# Mutating a minibinder against a bacterial ribosomal-protein-alanine acetyltransferase

Target, ribosomal-protein-alanine acetyltransferase: MPLHISPLAKSHFEGLRRVLDVIAREKHYLAFFVAPAAEEAYAFYRDILTHNDSHYVALFENKVIGWCDVIRKPQAALQHVGVLGMGVHPDHRRQGIATQLMQTAIAKAWENGLTRIELTVRSDNAAAIALYERHGFTQEGLLRQGFLVDGAYFDVISMALLMEQP

Starting binder, 89 residues: MKEKEEYLKMFAPEAEKFMERFMKFVSKTGKENKEANRKKYEELVEEFREKIKKAGVNDEEVIQQLIDRLKGLFFQVLYKDFSPLLDES

Structure prediction before any mutation:
């Protein structure tokens, strides 16, 4: 039963959507609380394939259990910038999967010509912030009350990683 | 064949404008208002499809890729402006 990292393929779409649903329903990490409709999600996934954006899934026993993507911004002045998103199924956390996903997705982002990768994270998610800092991300800002769930406000931290230059 | 890439490039500014229109709508209604946002989503997709057809694009595969591009931008508006997560130790 091998764990491995794979580029996104069409066979992964529903499994990926289901992992997204599990994580969204935790109400701790994502800005939405249930999976996107299949039509919406699949269109996004197909578009990733068409544009060769950085997107990788983690597979365990051929089931999707996590992902990391770095999606290029569409605006002409921002096409050097990618936005990182990732998640790991709760039953598979704390096994180094996030590190493998992130390293792979970031390497592809640089190959695709991006020079800046951005993300946001709740300020109370110390584990994720530490992970991002270990990978070279630096904090760039605090978005006060940037997250609202069940009547409670949380602050959000913006972070970025710049491609090393000689 | 580069024809698909050329059409994607040709329509990129228009898709960007449609994305901005959708962002404006969603910022007013809130991302949790799924019914209203879905209705607006479909409305804008059909408007964009008509612009593609008016421009003389008849290849259905190309049309689908252009539509998927717009839908992908809308997905980012709805679902990607805050991304998580992870547990390490």
């Amino acid at each position: 039963m091998p764990l491995h990292i794979s580029p996104l393929a069409k066979s992964h779409f529903e499994g990926l959507r289901r992992v997204l649903d599990v994580i969204a329903r935790e109400k701790h990490y994502l800005a939405f609380f249930v999976a996107p409709a299949a039509e919406e999600a699949y269109a996004f996934y197909r578009d990733i394939l068409t544009h060769n954006d950085s997107h990788y899934v983690a597979l365990f026993e051929n089931k999707v259990i996590g992902w990391c993507d770095v999606i290029r911004k569409p605006q002409a002045a921002l096409q050097h910038v990618g936005v990182l998103g990732m998640g790991v199924h709760p039953d598979h956390r704390r096994q180094g999967i996030a590190t493998q996903l992130m390293q792979t997705a970031i390497a592809k982002a640089w190959e695709n010509g991006l020079t800046r990768i951005e993300l946001t994270v709740r300020s109370d998610n110390a584990a994720a912030i530490a992970l991002y800092e270990r990978h070279g991300f630096t904090q760039e800002g605090l978005l006060r009350q940037g997250f609202l769930v069940d009547g409670a406000y949380f602050d959000v931290i913006s972070m970025a990683l710049l491609m090393e230059q000689p | 064949m580069k024809e698909k890439e050329e059409y994607l490039k040709m329509f990129a500014p228009e898709a960007e404008k449609f994305m901005e229109r959708f962002m404006k709508f969603v910022s007013k209604t809130g991302k949790e208002n799924k019914e209203a946002n879905r209705k607006k989503y479909e409305e804008l997709v059909e408007e964009f499809r008509e612009k593609i057809k008016k421009a003389g694009v008849n290849d259905e595969e190309v049309i689908q890729q252009l539509i998927d591009r717009l839908k992908g931008l809308f997905f980012q508006v709805l679902y990607k402006d805050f991304s998580p997560l992870l547990d390490e130790s």

The site centres on a helical stretch of the target that includes E39, E40, A41, A43, F44, R46, D47, T50 and H51. Around it lie the target's loop residues F32, V34, P36, P74 and Q75, helix residue L20, and strand residues D69, I71, V83, L84 and G85. The starting binder meets this mix of charged and nonpolar groups mainly through its third helix, with further contacts from the first two helices and the C-terminal loop.

All structures and binding effects described here come from computation, and none has been measured. Each design is made from, and compared with, the current lead, which is initially the starting binder. Mutations always refer to the binder.

## 1. Y41M and Q76R

Binder Y41, in helix 2, rests against target E40, while binder Q76, in helix 3, lies on target F44. Changing them to methionine and arginine is predicted to be tolerated, with affinity about the same, and the starting binder remains the lead.

M41 only grazes target E40. R76 keeps the F44 contact, forms a salt bridge with target D47 and hydrogen-bonds to the backbone of target R72, and binder Q65 settles against target T50. These additions bring no net benefit, perhaps because exposed polar groups must shed water to pair up, or because the two mutations offset each other.

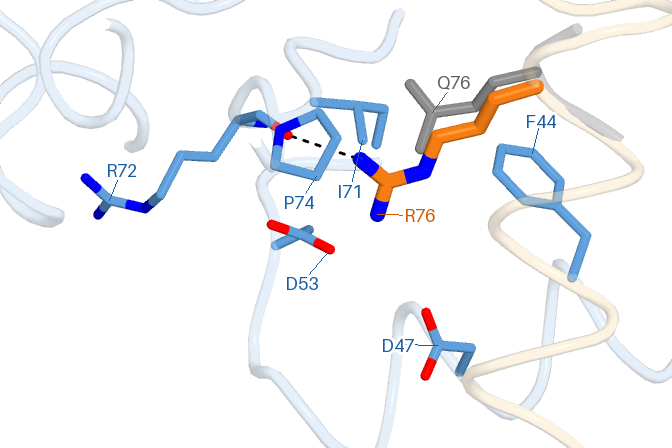
Q76R near target F44, D47 and R72, with the old side chain in gray, the new one in orange and target residues in blue. Here and below, any dashes link polar atoms that lie close in one sampled model; some don't hold up in repeat predictions, and the text doesn't count them.

## 2. R69Y and K71L

Both mutations remove a positive charge from helix 3. Binder R69 forms a salt bridge with target D47 and leans on H51, and binder K71 pairs with target E39 and touches A43. Predicted affinity is far lower, and the pair is discarded.

The variant has no reliably modelled placement on the target, so its contacts cannot be described. Neither tyrosine nor leucine can complement a carboxylate's charge, making the loss of the salt bridges a likely cause, although the share of each mutation is unknown.

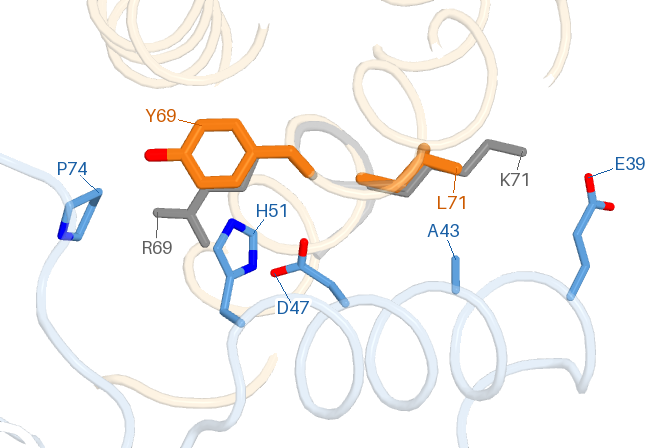
R69Y and K71L with target E39, A43, D47 and H51.

## 3. Y41H, E42W, Q65N and L85M

In helix 2, binder Y41 contacts target E40, and E42 has no lasting partner. Binder Q65, in helix 3, brushes target T50, and L85, in the terminal loop, lies against target Y29, M86 and G87. Together the mutations leave predicted affinity essentially unchanged, and the lead stays the same.

H41 lets go of target E40, W42 reaches target E39, and N65 still just brushes T50. M85 sits against target M86, A128 and Y132, with a backbone hydrogen bond to N125, while binder D81 gains a backbone hydrogen bond to target T120. So much rearrangement with so little effect suggests that these peripheral contacts contribute little.

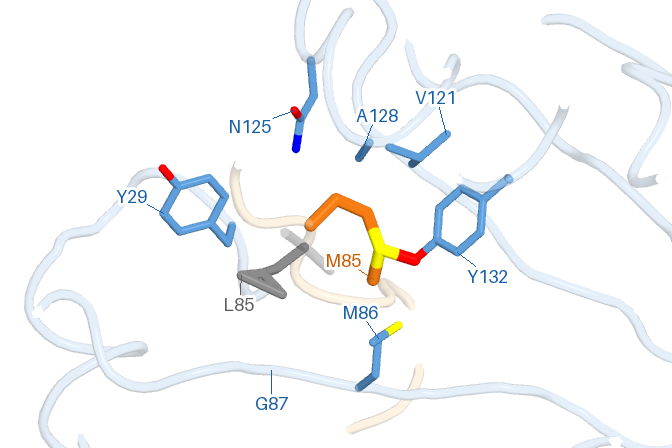
L85M among target Y29, M86, G87, N125, A128 and Y132.

## 4. F75E

Binder F75 projects from helix 3 into a patch formed by target P36, E40, A41 and F44. Glutamate here is predicted to be severely damaging and is not kept.

No dependable bound arrangement emerges. Because this is a single mutation, the effect belongs to position 75. Glutamate probably fails both by removing a broad ring from a largely nonpolar surface and by bringing a negative charge close to target E40.

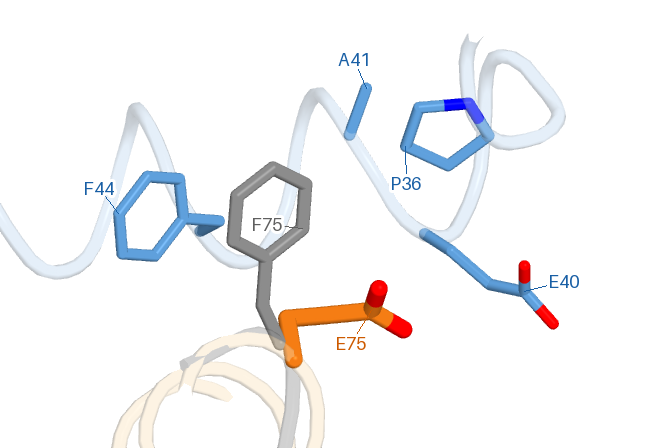
F75E beside target P36, E40, A41 and F44.

## 5. K34R and K71H

Binder K34, in helix 2, makes only glancing contact with target V34, whereas binder K71 forms the salt bridge to target E39 and touches A43. The double mutant has much lower predicted affinity and is set aside.

H71 retains the A43 contact but loses the bridge, and R34 skims target F32, F33 and V34. The binder shifts, so that its R69 no longer lies against target D47 and its F75 leaves target E40 and A41. New contacts from binder R38 to target E40 and from binder K80 to target V83 do not compensate. Histidine is shorter than lysine and mostly neutral, so it may fail to hold helix 3 in position, though K34R could also contribute.

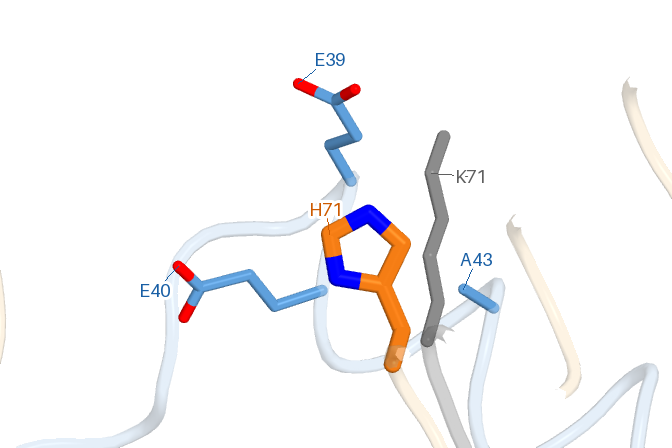
K71H next to target E39, E40 and A43.

## 6. M19I, D68L, R69L and Q76L

Binder M19, in helix 1, touches target P74. In helix 3, D68 contacts target A43 and forms a salt bridge with R46, R69 engages target D47 and H51, and Q76 lies on target F44. Placing branched hydrophobic residues at all these positions is predicted to be highly damaging, and none is carried forward.

The model cannot settle on a binding mode. The leucines at 68 and 69 would leave target R46 and D47 without their charged partners, which is a plausible cause, but the individual effects cannot be separated.

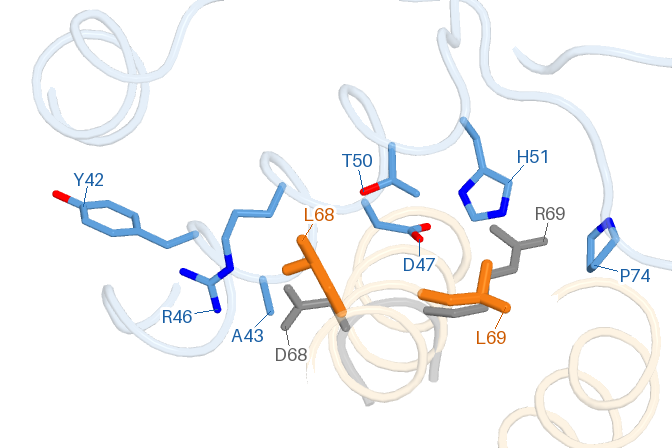
D68L and R69L, overlaid on the lead's pose, near target A43, R46, D47 and H51.

## 7. K80R

Binder K80, at the end of helix 3, forms a salt bridge with D69 on a target strand. Arginine is predicted to be advantageous, and this design becomes the current lead.

R80 keeps the same salt bridge, so no change of partner explains the gain. Its flat guanidinium group offers more hydrogen-bond donors than the amine of lysine and may fit this spot better. Consistent with that, later models also show it bonding to the backbone of target V83.

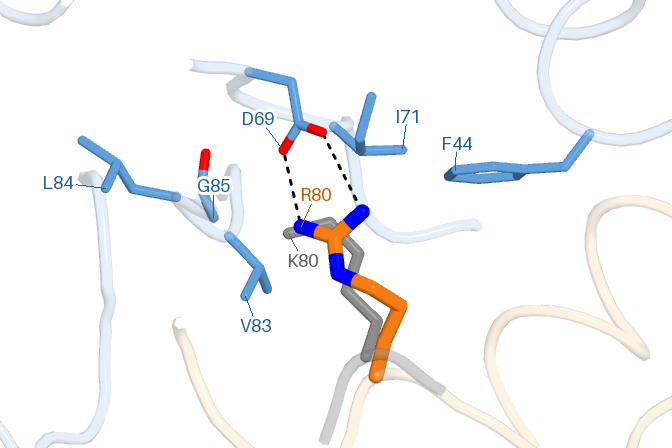
K80R with target D69, V83 and neighbouring strand residues.

## 8. F75Y and Q76M

These adjacent helix 3 residues both touch target F44, and binder F75 also contacts target P36, E40 and A41. Predicted affinity is higher with tyrosine and methionine, so both join K80R in the current lead.

Y75 remains against target P36, A41 and F44, though not E40 in this model. M76 keeps F44 and extends to target I71. A flexible nonpolar side chain plausibly suits those two residues better than an amide, while tyrosine preserves the aromatic ring. Either mutation, or both, could account for the improvement.

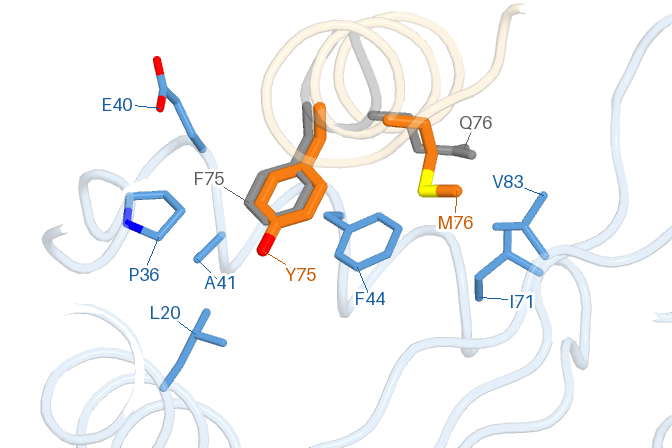
F75Y and Q76M among target P36, A41, F44 and I71.

## 9. K34R, K71N, Y75L and F82V

In the current lead, binder K34 grazes target V34, K71 engages target E39 and A43, and Y75 covers target P36, A41 and F44. Binder F82, in the terminal loop, rests on target P74. This combination lowers predicted affinity sharply and is dropped.

Its position on the target is too uncertain to assign contacts. The charge at 71 and the rings at 75 and 82 disappear together. Earlier designs point toward 71 and 75, but no single mutation can be blamed.

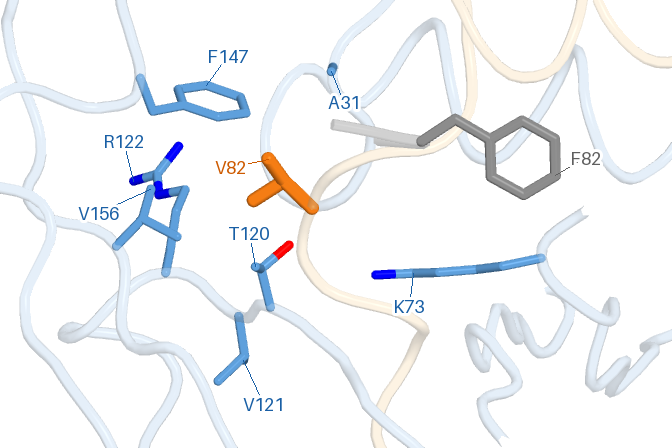
F82V, overlaid on the lead's pose, with target A31, K73, T120, R122 and F147.

## 10. Y41R

Binder Y41 again is the site of change, where helix 2 meets target E40. Arginine is predicted to be tolerated, with no clear gain or loss, and the lead keeps its tyrosine.

R41 forms a salt bridge with target E40. Trading a ring contact for a probably water-exposed ion pair seems to be an even exchange. Methionine and histidine also appear here in neutral designs, suggesting a permissive position.

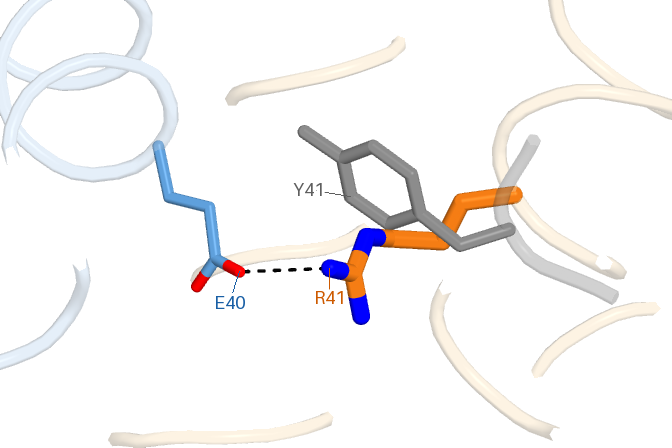
Y41R facing target E40.

## 11. Q64Y and D68E

In helix 3, binder Q64 lightly touches target R46, and binder D68 forms a salt bridge with it while contacting A43. Although the charge is conserved, the pair is predicted to be strongly damaging, and the lead is unchanged.

Y64 hydrogen-bonds to target R46, and E68 keeps both the bridge and the A43 contact. However, the binder moves: its Y75 gains contact with target E40, but its K71 loses the salt bridge to target E39. The longer acid, the bulky ring or both may displace the helix, satisfying one target residue at the expense of another.

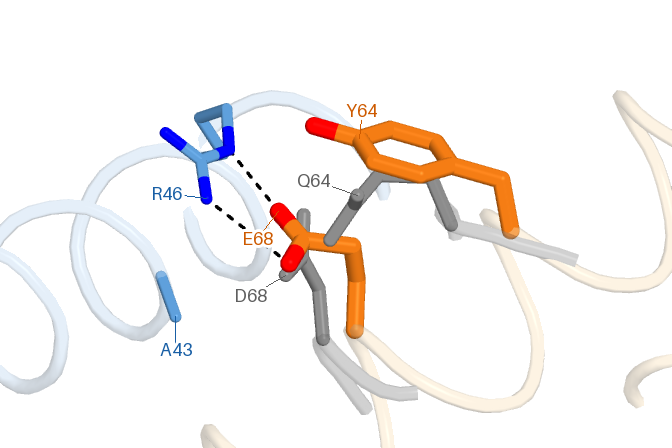
Q64Y and D68E beside target A43 and R46.

## 12. L8G and R80M

Binder L8, in helix 1, lies against target H51. Binder R80 pairs with target D69 and hydrogen-bonds to the backbone of V83. With glycine and methionine in their places, predicted affinity is lower, and neither is retained.

G8 makes no persistent target contact. M80 lies against target F44 and I71 but cannot supply arginine's polar interactions. Their loss is a likely cost, in keeping with design 7, although glycine also removes a contact and may destabilize helix 1.

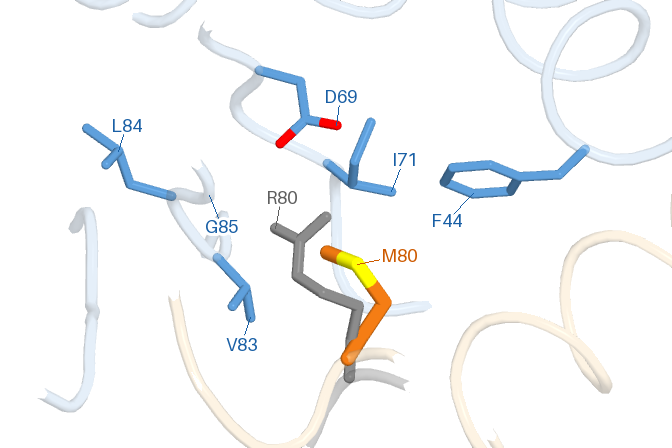
R80M among target F44, D69, I71 and V83.

## 13. Y41H, R69I, D81F and F82T

Binder Y41 touches target E40, and R69 engages target D47 and H51. In the terminal loop, binder D81 skims target V83 and F82 rests on target P74. A large drop in predicted affinity follows, and the design is not pursued.

No well-defined complex is obtained. Y41H was part of a tolerated design, whereas every design replacing binder R69 has fared very poorly. Losing its bridge to target D47 is thus a reasonable suspect, but the loop mutations may matter too.

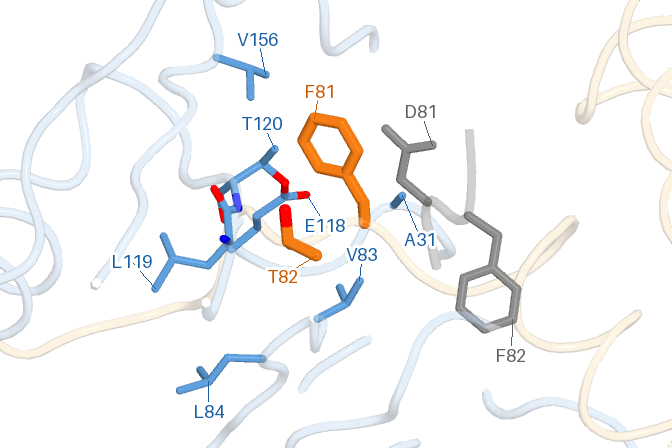
D81F and F82T, overlaid on the lead's pose, near target V83, L84, E118 and T120.

## 14. E16L, Y41R, G72S and L85R

Binder E16, in helix 1, contacts target Q75, and Y41 contacts target E40. Binder G72, in helix 3, only just reaches target F44 and D47, while L85 has no stable partner in the current lead. The set is predicted to be advantageous, and all of it passes into the new lead.

L16 lies against target P74 as well as Q75. S72 fits against target F44 and D47 and hydrogen-bonds to the latter. R41 bridges to target E40, which binder Y75 also touches again, and R85 has no steady partner. Since Y41R alone was neutral, the likeliest contributors are serine filling a small gap and leucine covering the proline, though neither is tested separately.

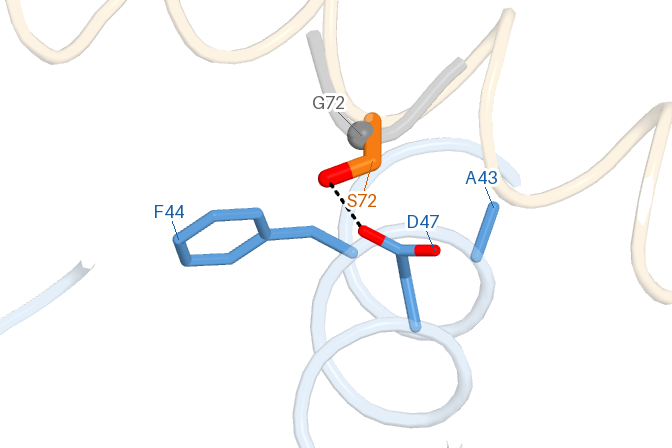
G72S against target A43, F44 and D47.

## 15. Y75N

Binder Y75 now spans target P36, E40, A41 and F44. Asparagine gives lower predicted affinity, so tyrosine stays.

N75 contacts only target F44. The small amide apparently cannot cover the patch as a ring does, which agrees with the result for glutamate in design 4.

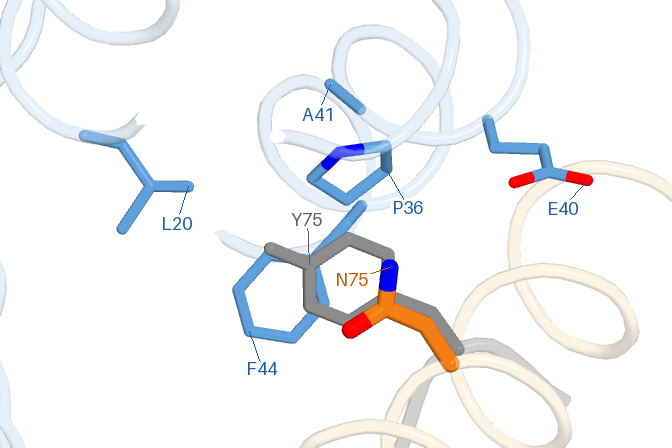
Y75N with target P36, E40, A41 and F44.

## The final design and what the target favors

The best design overall is design 14, which carries E16L, Y41R, G72S, F75Y, Q76M, K80R and L85R. Its predicted affinity is far higher than that of the starting binder, and its interface is modelled with confidence.

Final binder: MKEKEEYLKMFAPEALKFMERFMKFVSKTGKENKEANRKKREELVEEFREKIKKAGVNDEEVIQQLIDRLKSLFYMVLYRDFSPRLDES

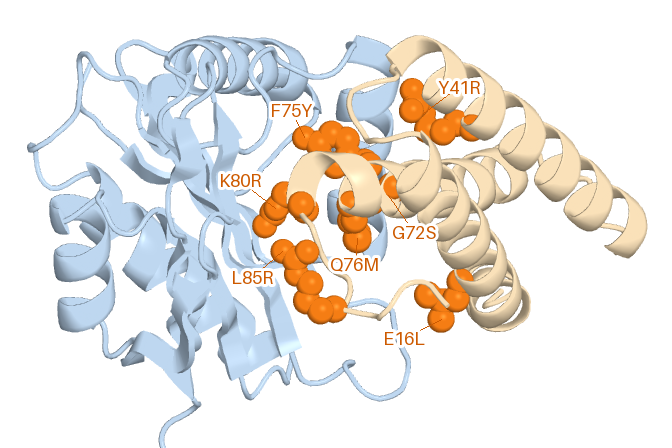
The final complex, with the target in pale blue, the binder in pale orange and side chains that differ from the start as orange spheres.

The predictions favor an interface carried by binder helix 3, with a nonpolar centre flanked by matched charges. Position 75 calls for an aromatic ring, phenylalanine or tyrosine, over target P36, A41 and F44. Beside it, the best design has methionine at 76 on target F44 and a small hydrogen-bonding serine at 72 against target D47. Binder Y79, never mutated, contacts target F32 and P36 and hydrogen-bonds to E40, while binder L16, M19 and L73 gather around target P74.

Among the charges, the predictions favor arginine over lysine at 80, facing target D69. They also favor keeping binder D68 opposite target R46, R69 opposite target D47, and K71 opposite target E39, although these three were only changed alongside other residues. Positions 41 and 85 appear permissive.

The changes to avoid, on the computed evidence, are small polar or acidic residues at 75, uncharged replacements for the salt-bridging residues of helix 3, and added bulk around 64 and 68. Extra contacts do not by themselves raise predicted affinity, especially when helix 3 shifts and gives up its existing partners.